Substitutions in a minibinder against a Bursaphelenchus PLAT domain-containing protein

The target was a PLAT domain-containing protein from Bursaphelenchus, with this sequence: MALQVPSTTSVATAVPVNSSSSRDTDNKDEYGNYSVVVRTATSIHAGTNANIFIQLNDIEGTKTDKIRLKCSISHRKKFQRGHADLFMLVDQNLLVQLKTVEVWCEGRRRRDCWLCHSIDVLDHQSNVMYHFPLNKWLGESSEQVNSNTNYALLNVASPTFKVFSKEDFV

The starting design was this 71-residue minibinder: MKNLSQEEREKLYDKVMREVFREVKKRGLENAEPEIIIKLGLKVLRKHLGDPSFELTPSEISRLIFVGRLA

Structure prediction before any mutation:
Amino acid sequence: MALQVPSTTSVATAVPVNSSSSRDTDNKDEYGNYSVVVRTATSIHAGTNANIFIQLNDIEGTKTDKIRLKCSISHRKKFQRGHADLFMLVDQNLLVQLKTVEVWCEGRRRRDCWLCHSIDVLDHQSNVMYHFPLNKWLGESSEQVNSNTNYALLNVASPTFKVFSKEDFV
Amino acid sequence: MKNLSQEEREKLYDKVMREVFREVKKRGLENAEPEIIIKLGLKVLRKHLGDPSFELTPSEISRLIFVGRLA
């Protein structure tokens, strides 16, 4: 089917004339904006109350800030087993092609482990969705498996695909 | 939006998107046309800004559509 996404130009509805070019104010046209979906595995005890931080990295070595994931849009309590938690990253460095995601799991107690299934990142500038599988324990319990327990580097899975199709999430 | 710090903008967007997410689920709008979600989000954002003339950027539209699809 060669139906194109309606190219109703969002440009026509959000002409930045009133805010960007003519005002010469705090203009941040080079910002990156990302939505992050963090999936916790369904296994018993996969969830956590630990502080979770991420940092996005692109193929050119540009990075976002190291950001604590505080406010889940999709769930009142974040990082529960089987949940997909949605977070918004606003006004970050503009990244080109995402390559890796770094994840930190900072528990306050030895029982604050987490089984992260995957992280998806939507780049709202390009409308490209990146998938970062993990399927590894982070936190105190993973120390028993002789690995870096509080940190993971996630590589983007190939292929990268665009989002805005309902089928991508059904 | 010009006078908001990055932290204030993040909090604003979190509030708006959470409200949109809740309304989409409450009203059963998971399969609604994108225009319906965009109008809802614009209304919510204008309310929180106190600015009835506010217009969405392409990035904000993309976020609203994504939030609506995840609800």

All structures and binding outcomes here were predicted by computation, and none was measured in an experiment.

The first design carried Q6R, in the binder's first helix, and was predicted to boost binding over the start. Gln6 had hydrogen bonded to the backbone of the target's Val90 and Asp91. Arg6 kept the bond to Asp91 and formed a salt bridge with the target's Asp65. The binder shifted, and its Ser62 lost a hydrogen bond to the target's Asn127, but a long, positive side chain between acidic loop residues probably outweighed that loss. This design became the running best.

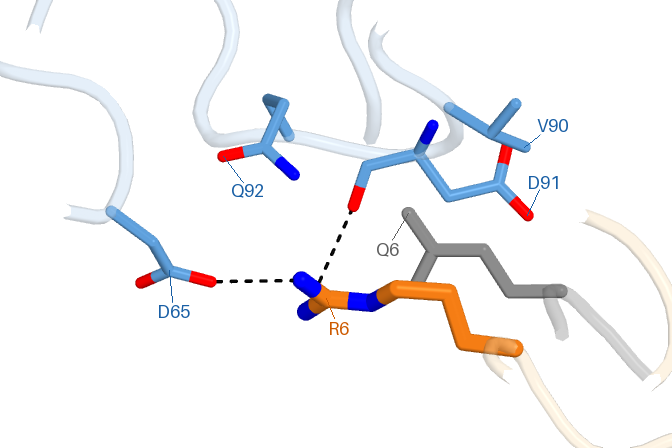
Q6R, with the old side chain in gray, the new one in orange and the target's Asp65, Val90, Asp91 and Gln92 in blue. Dashes in these pictures mark polar contacts in a single prediction; the text follows the consensus of the predictions, so the two can differ.

S62V and R63L, made together in the third helix, were expected to reduce affinity sharply against the running best. Val62 still lay against the target's His124 but had no hydroxyl to hydrogen bond with it as serine had. Leu63 kept arginine's contacts with the target's Met88 and His124 but no longer reached Asn33, and the binder moved. Either loss could have mattered, and the pair was dropped.

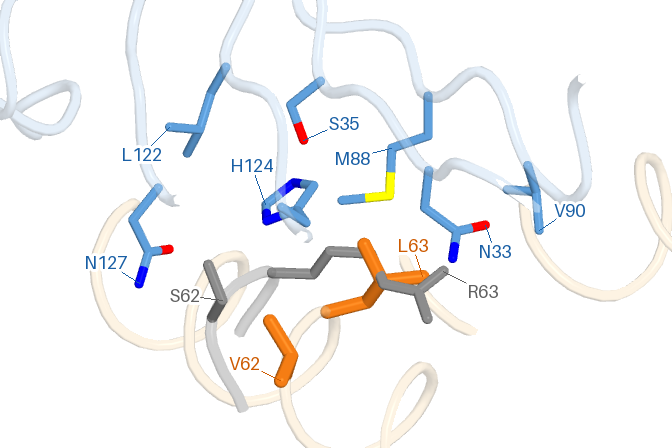
S62V and R63L near the target's Asn33, Met88, His124 and Asn127.

E55D shortened an acidic side chain in a binder loop and was predicted to diminish binding greatly. Neither glutamate nor aspartate made lasting contact with the target. The binder settled differently, and its Arg18 came away from the target's Cys71. An indirect effect through the loop's shape was possible, but the contacts did not explain so large a loss. Glu55 stayed.

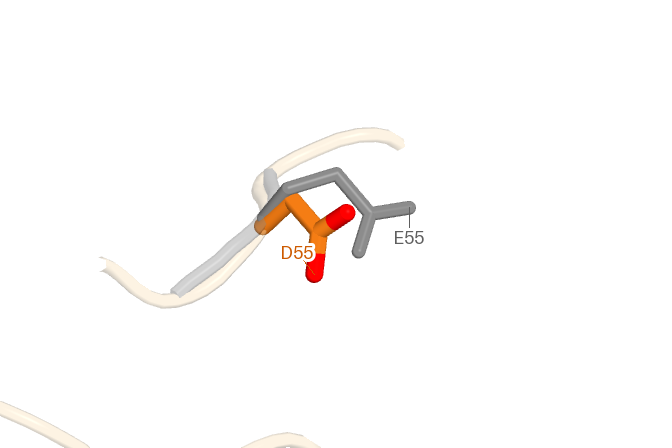
E55D, with the old binder laid onto the new pose and no target residue close enough to draw.

With R69M, in the third helix, affinity was expected to stay about the same. Arg69 had no consistent target contact in the running best, whereas the flexible, nonpolar methionine rested against the target's Val163, Ser165 and Lys166. As the binder adjusted, its Ser62 regained the hydrogen bond to the target's Asn127, and its Arg63 bonded to the backbone of the target's Leu89. These additions brought no net gain, so the substitution was not kept.

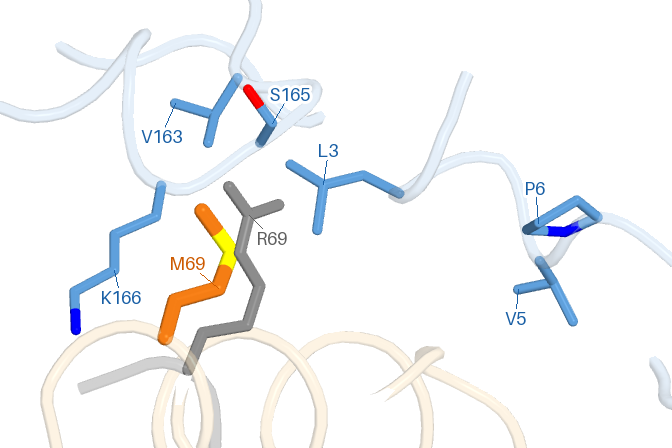
R69M beside the target's Val163, Ser165 and Lys166.

R9N, in the first helix, was predicted to diminish binding. Arg9 had formed a salt bridge with the target's Asp91, which the shorter, neutral asparagine only grazed in an altered pose. The loss of both reach and positive charge was the likely cause, and Arg9 was retained.

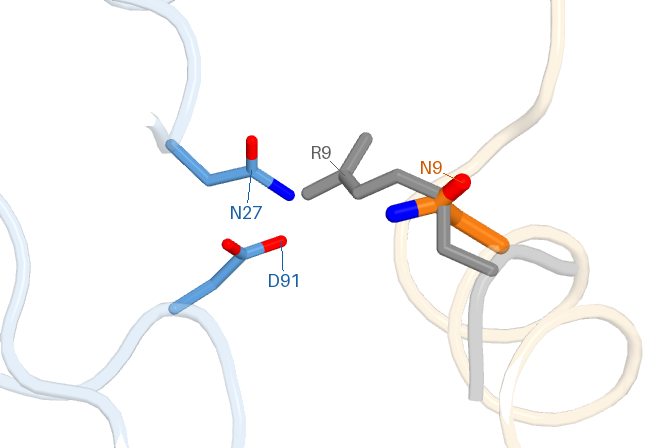
R9N with the target's Asn27 and Asp91.

The next design, L56Y, was expected to reduce affinity by a wide margin. In this binder loop, neither leucine nor tyrosine engaged the target reliably, although the binder changed position. Leu56 may have helped hold the binder's own fold together in a way the larger ring could not, but the interface offered no direct explanation. The running best stood.

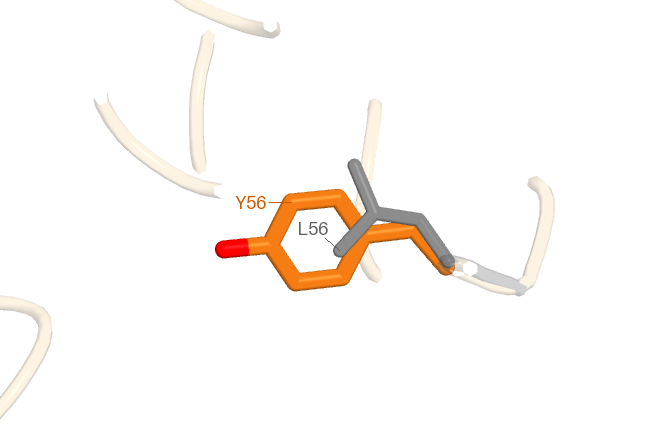
L56Y, with the old binder laid onto the new pose and no target residue within drawing range.

K2M, in the loop at the binder's N-terminus, was predicted to diminish binding. Position 2 had no stable target contact before or after. In the changed pose, the binder's Ser62 and Arg63 gained hydrogen bonds to the target's Asn127 and Asn33, respectively, while its Arg18 lost touch with the target's Cys71. This exchange gave no clear reason for the decline, and Lys2 was kept.

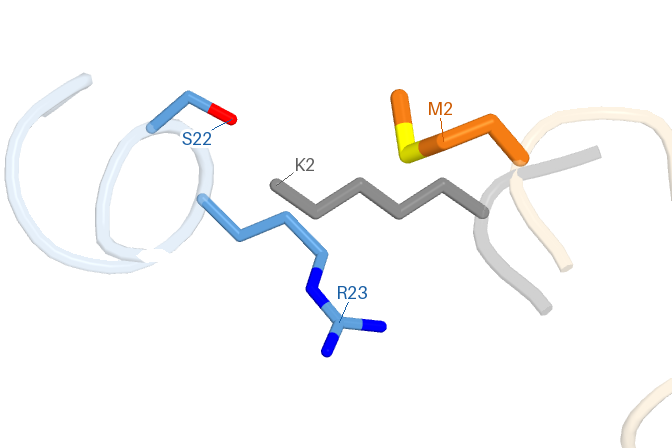
K2M near the target's Ser22 and Arg23.

For K2E combined with R63L, the prediction was greatly diminished binding. Glu2 brushed the target's Ser22, where lysine had made no regular contact. Leu63 again met the target's Met88 and His124 while losing Asn33. The binder shifted, its Met1 and Phe54 came against the target's Arg23, and its Glu60 formed a salt bridge with that same residue, none of which rescued the design. Leucine at 63 had now appeared in two poor designs, though never alone. Neither substitution was carried forward.

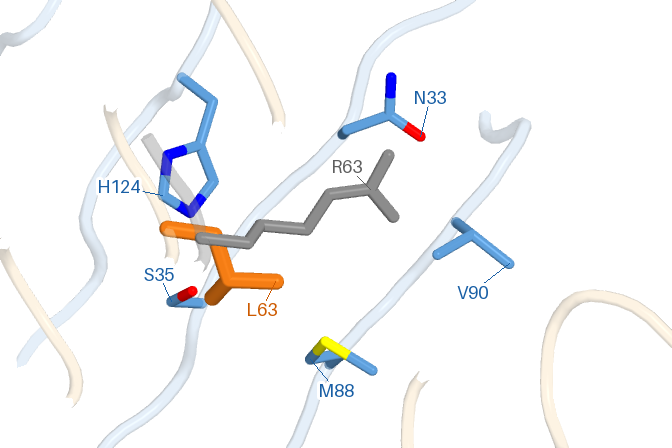
R63L among the target's Asn33, Ser35, Met88, Val90 and His124.

P34I, in the second helix, was expected to reduce affinity substantially. Neither residue held a steady contact with the target, but the binder was displaced and its Asp14 left the target's Cys71. Proline restricts the backbone and often suits the start of a helix, so its removal may have disturbed the binder's shape. The contacts alone did not settle the cause, and Pro34 remained.

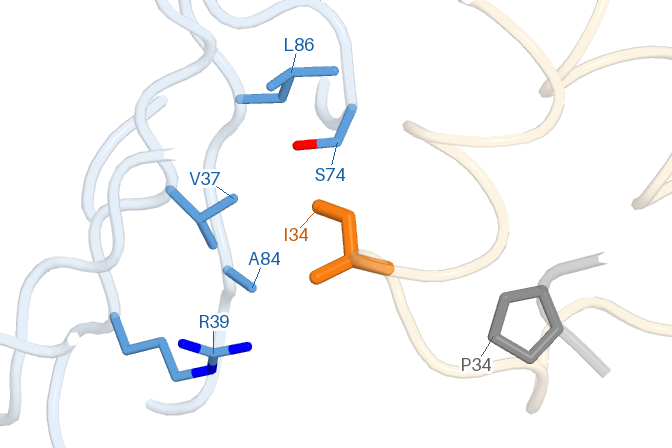
P34I, with the old binder laid onto the new pose, near the target's Val37, Arg39, Ser74 and Leu86.

Pairing Y13V in the first helix with S62H in the third was predicted to diminish binding severely. Tyr13 had covered the target's Val90, and Ser62 had fitted against the target's His124 with a hydrogen bond. The model could not place this design with confidence, so no new contacts could be trusted. Valine may have been too small at one site, or histidine too bulky at the other. Both were discarded.

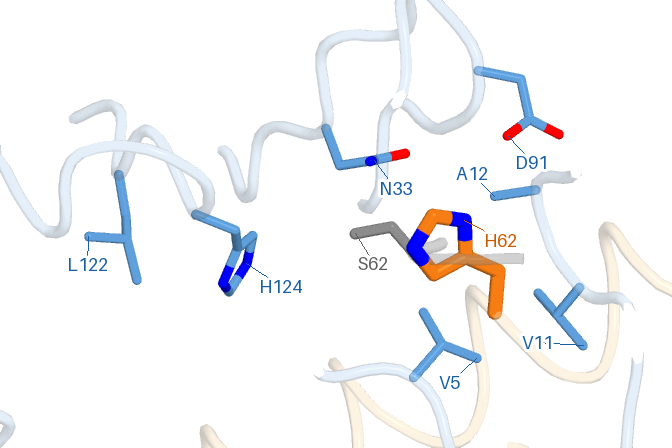
S62H with the target's Asn33, Leu122 and His124 among the residues drawn.

A large reduction in affinity was expected from D14H together with P34A. Asp14, in the first helix, had lain against the target's Cys71, while Pro34 had no persistent target contact. No reliable bound arrangement emerged. This second replacement of Pro34 was consistent with a structural role for the proline, but the larger histidine at 14 could also have been responsible. The running best was unchanged.

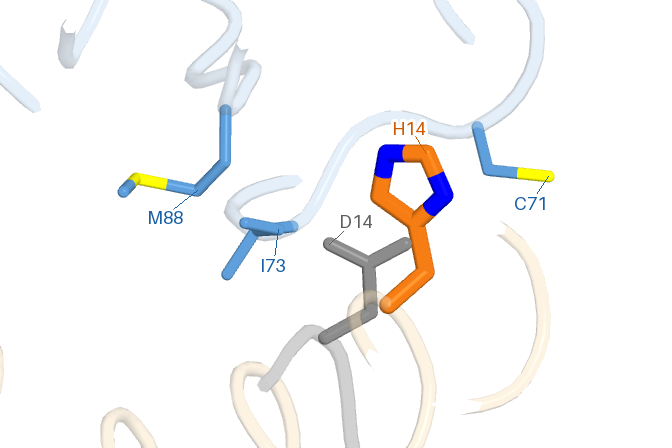
D14H beside the target's Cys71, Ile73 and Met88.

L56I was predicted to diminish binding markedly. Leu56 had made no lasting contact with the target, and with isoleucine the binder's placement became too uncertain to interpret. Isoleucine matches leucine in size but branches closer to the backbone. Taken with the tyrosine result, this suggested that the loop depended on leucine's particular shape, though no contact showed it. Leu56 was retained.

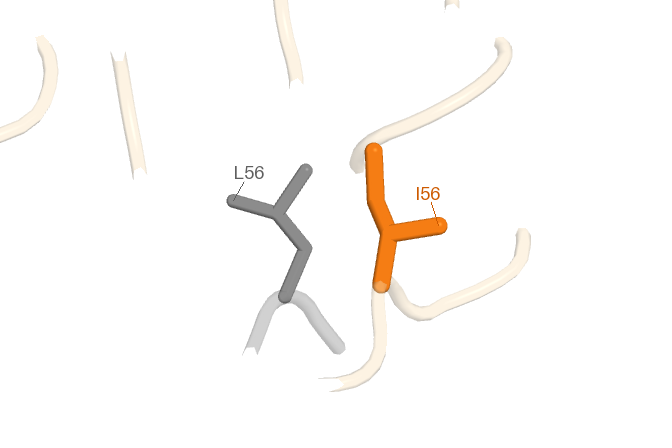
L56I, with no target residue near enough to be drawn.

E10Q in the first helix and R63M in the third were together expected to enhance affinity. Glu10 had simply rested on the target's Val90. Gln10 kept that contact and added hydrogen bonds to the backbone of the target's Met88 and Val90, plausibly because an amide can donate hydrogen bonds where a carboxylate cannot. Met63 preserved arginine's contacts with the target's Asn33, Met88 and His124 without the charge. The binder shifted, and its Arg9 also came to lie against the target's Asp91. Neither substitution was tried alone, so the credit belonged to the pair. Both joined Q6R in the new running best.

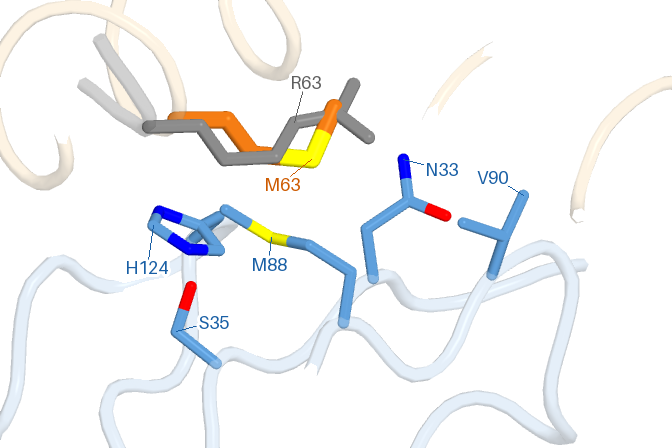
R63M among the target's Asn33, Ser35, Met88, Val90 and His124.

E30I was predicted to leave binding essentially unchanged from this running best. The binder moved, but this loop position stayed out of regular contact with the target whether it was acidic or hydrophobic, which probably explained the tolerance. The substitution was not adopted.

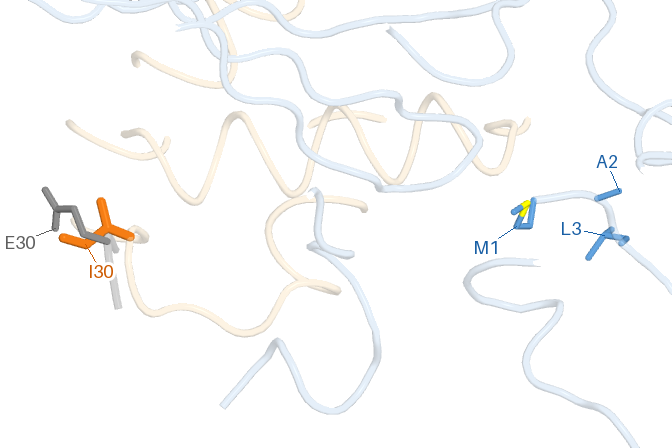
E30I with the target's Met1, Ala2 and Leu3.

F21Y, in the first helix, was expected to make little difference to affinity. Tyrosine lay against the target's Ile73 and Ser74 just as phenylalanine had. The shared aromatic ring appeared to do the work, since the added hydroxyl found no hydrogen bond partner on the target. Phe21 was kept.

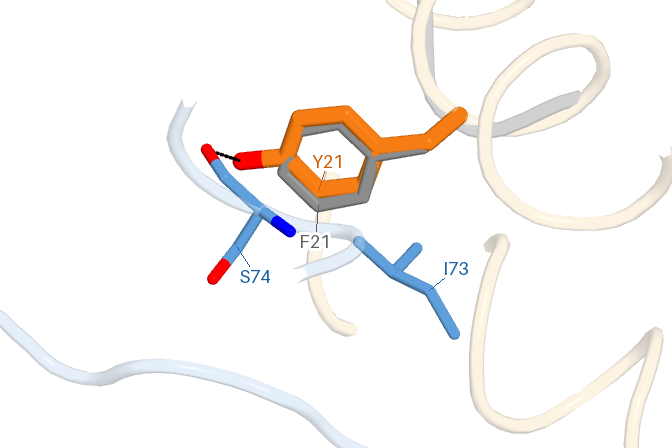
F21Y against the target's Ile73 and Ser74.

Combining E30I with M63L was predicted to diminish binding. Ile30 now skimmed the target's Lys166, Leu63 touched the same target residues as methionine (Asn33, Met88 and His124), and the binder's Arg6 gained a hydrogen bond to the backbone of the target's Asp91. Because E30I alone had been neutral, M63L was the likelier cause. Leucine kept Asn33 this time, so losing that contact could not explain every poor result with Leu63. Its branched shape may simply have fitted less well than a long, flexible chain. The pair was set aside.

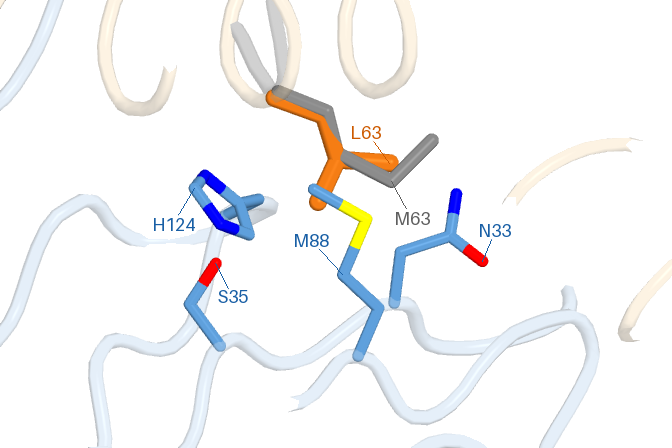
M63L, with the old binder laid onto the new pose, near the target's Asn33, Ser35, Met88 and His124.

With K25R, near the end of the first helix, predicted binding held about level. Lysine had no dependable target contact, and arginine only just reached the target's Ser74. The binder repositioned, with its Arg6 bonding to the backbone of the target's Asp91 and its Phe66 meeting the target's Phe164. Exchanging one positive residue for another at the rim of the interface seemed to matter little, and Lys25 stayed.

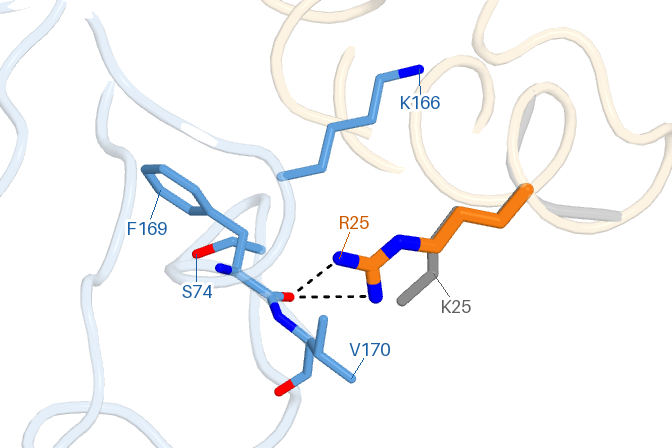
K25R, with the old binder laid onto the new pose, near the target's Ser74, Lys166, Phe169 and Val170.

The best design overall carried Q6R, E10Q and R63M. It had a confidently modelled interface and was expected to enhance affinity greatly over the start. Its sequence was: MKNLSREERQKLYDKVMREVFREVKKRGLENAEPEIIIKLGLKVLRKHLGDPSFELTPSEISMLIFVGRLA

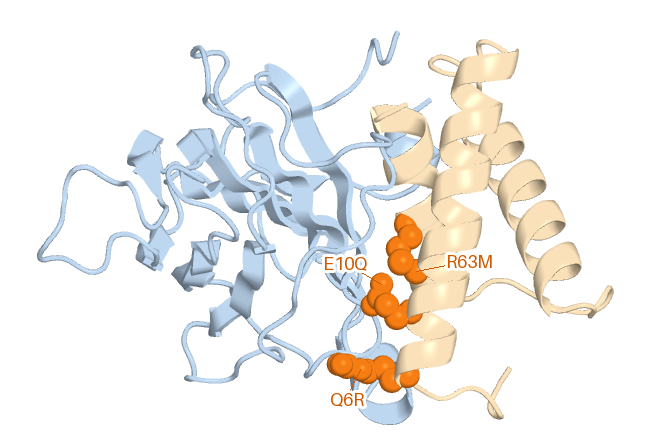
The whole final complex, with the target in pale blue, the binder in pale orange and the side chains that differ from the start as orange spheres.

The predictions favored a binder that engaged this target through its first and third helices. On the first, long, positive side chains at binder positions 6 and 9 paired with the target's Asp65 and Asp91, and an amide at 10 bonded to the backbone of the target's Met88 and Val90. Further along, the binder's Tyr13 covered the target's Val90, while its Asp14, Met17 and Arg18 lined the target surface formed by Cys71, Ile73 and Met88. Either phenylalanine or tyrosine at binder position 21 served against the target's Ile73 and Ser74.

On the third helix, the favored design had small hydroxyl side chains, with Ser59 hydrogen bonding to the target's Asn33 and Gln125, and Ser62 to the target's His124 and Asn127. A long, unbranched residue suited binder position 63, with methionine in the best design. The binder's Phe66 sat on a largely hydrophobic strand surface that included the target's Val37, Leu86, Leu122 and Met129, and its Leu70 also met the target's Leu86. Ser59, Phe66 and Leu70 were never varied, so their importance was inferred from contacts alone.

The predictions argued against a short, neutral residue at binder position 9 and, from paired substitutions only, against leucine at 63 and valine or histidine at 62. They also favored leaving the binder's Lys2, Pro34, Glu55 and Leu56 alone, even though none held the target directly. Added contacts at the margins, from binder positions 25 and 69, brought no predicted gain in affinity.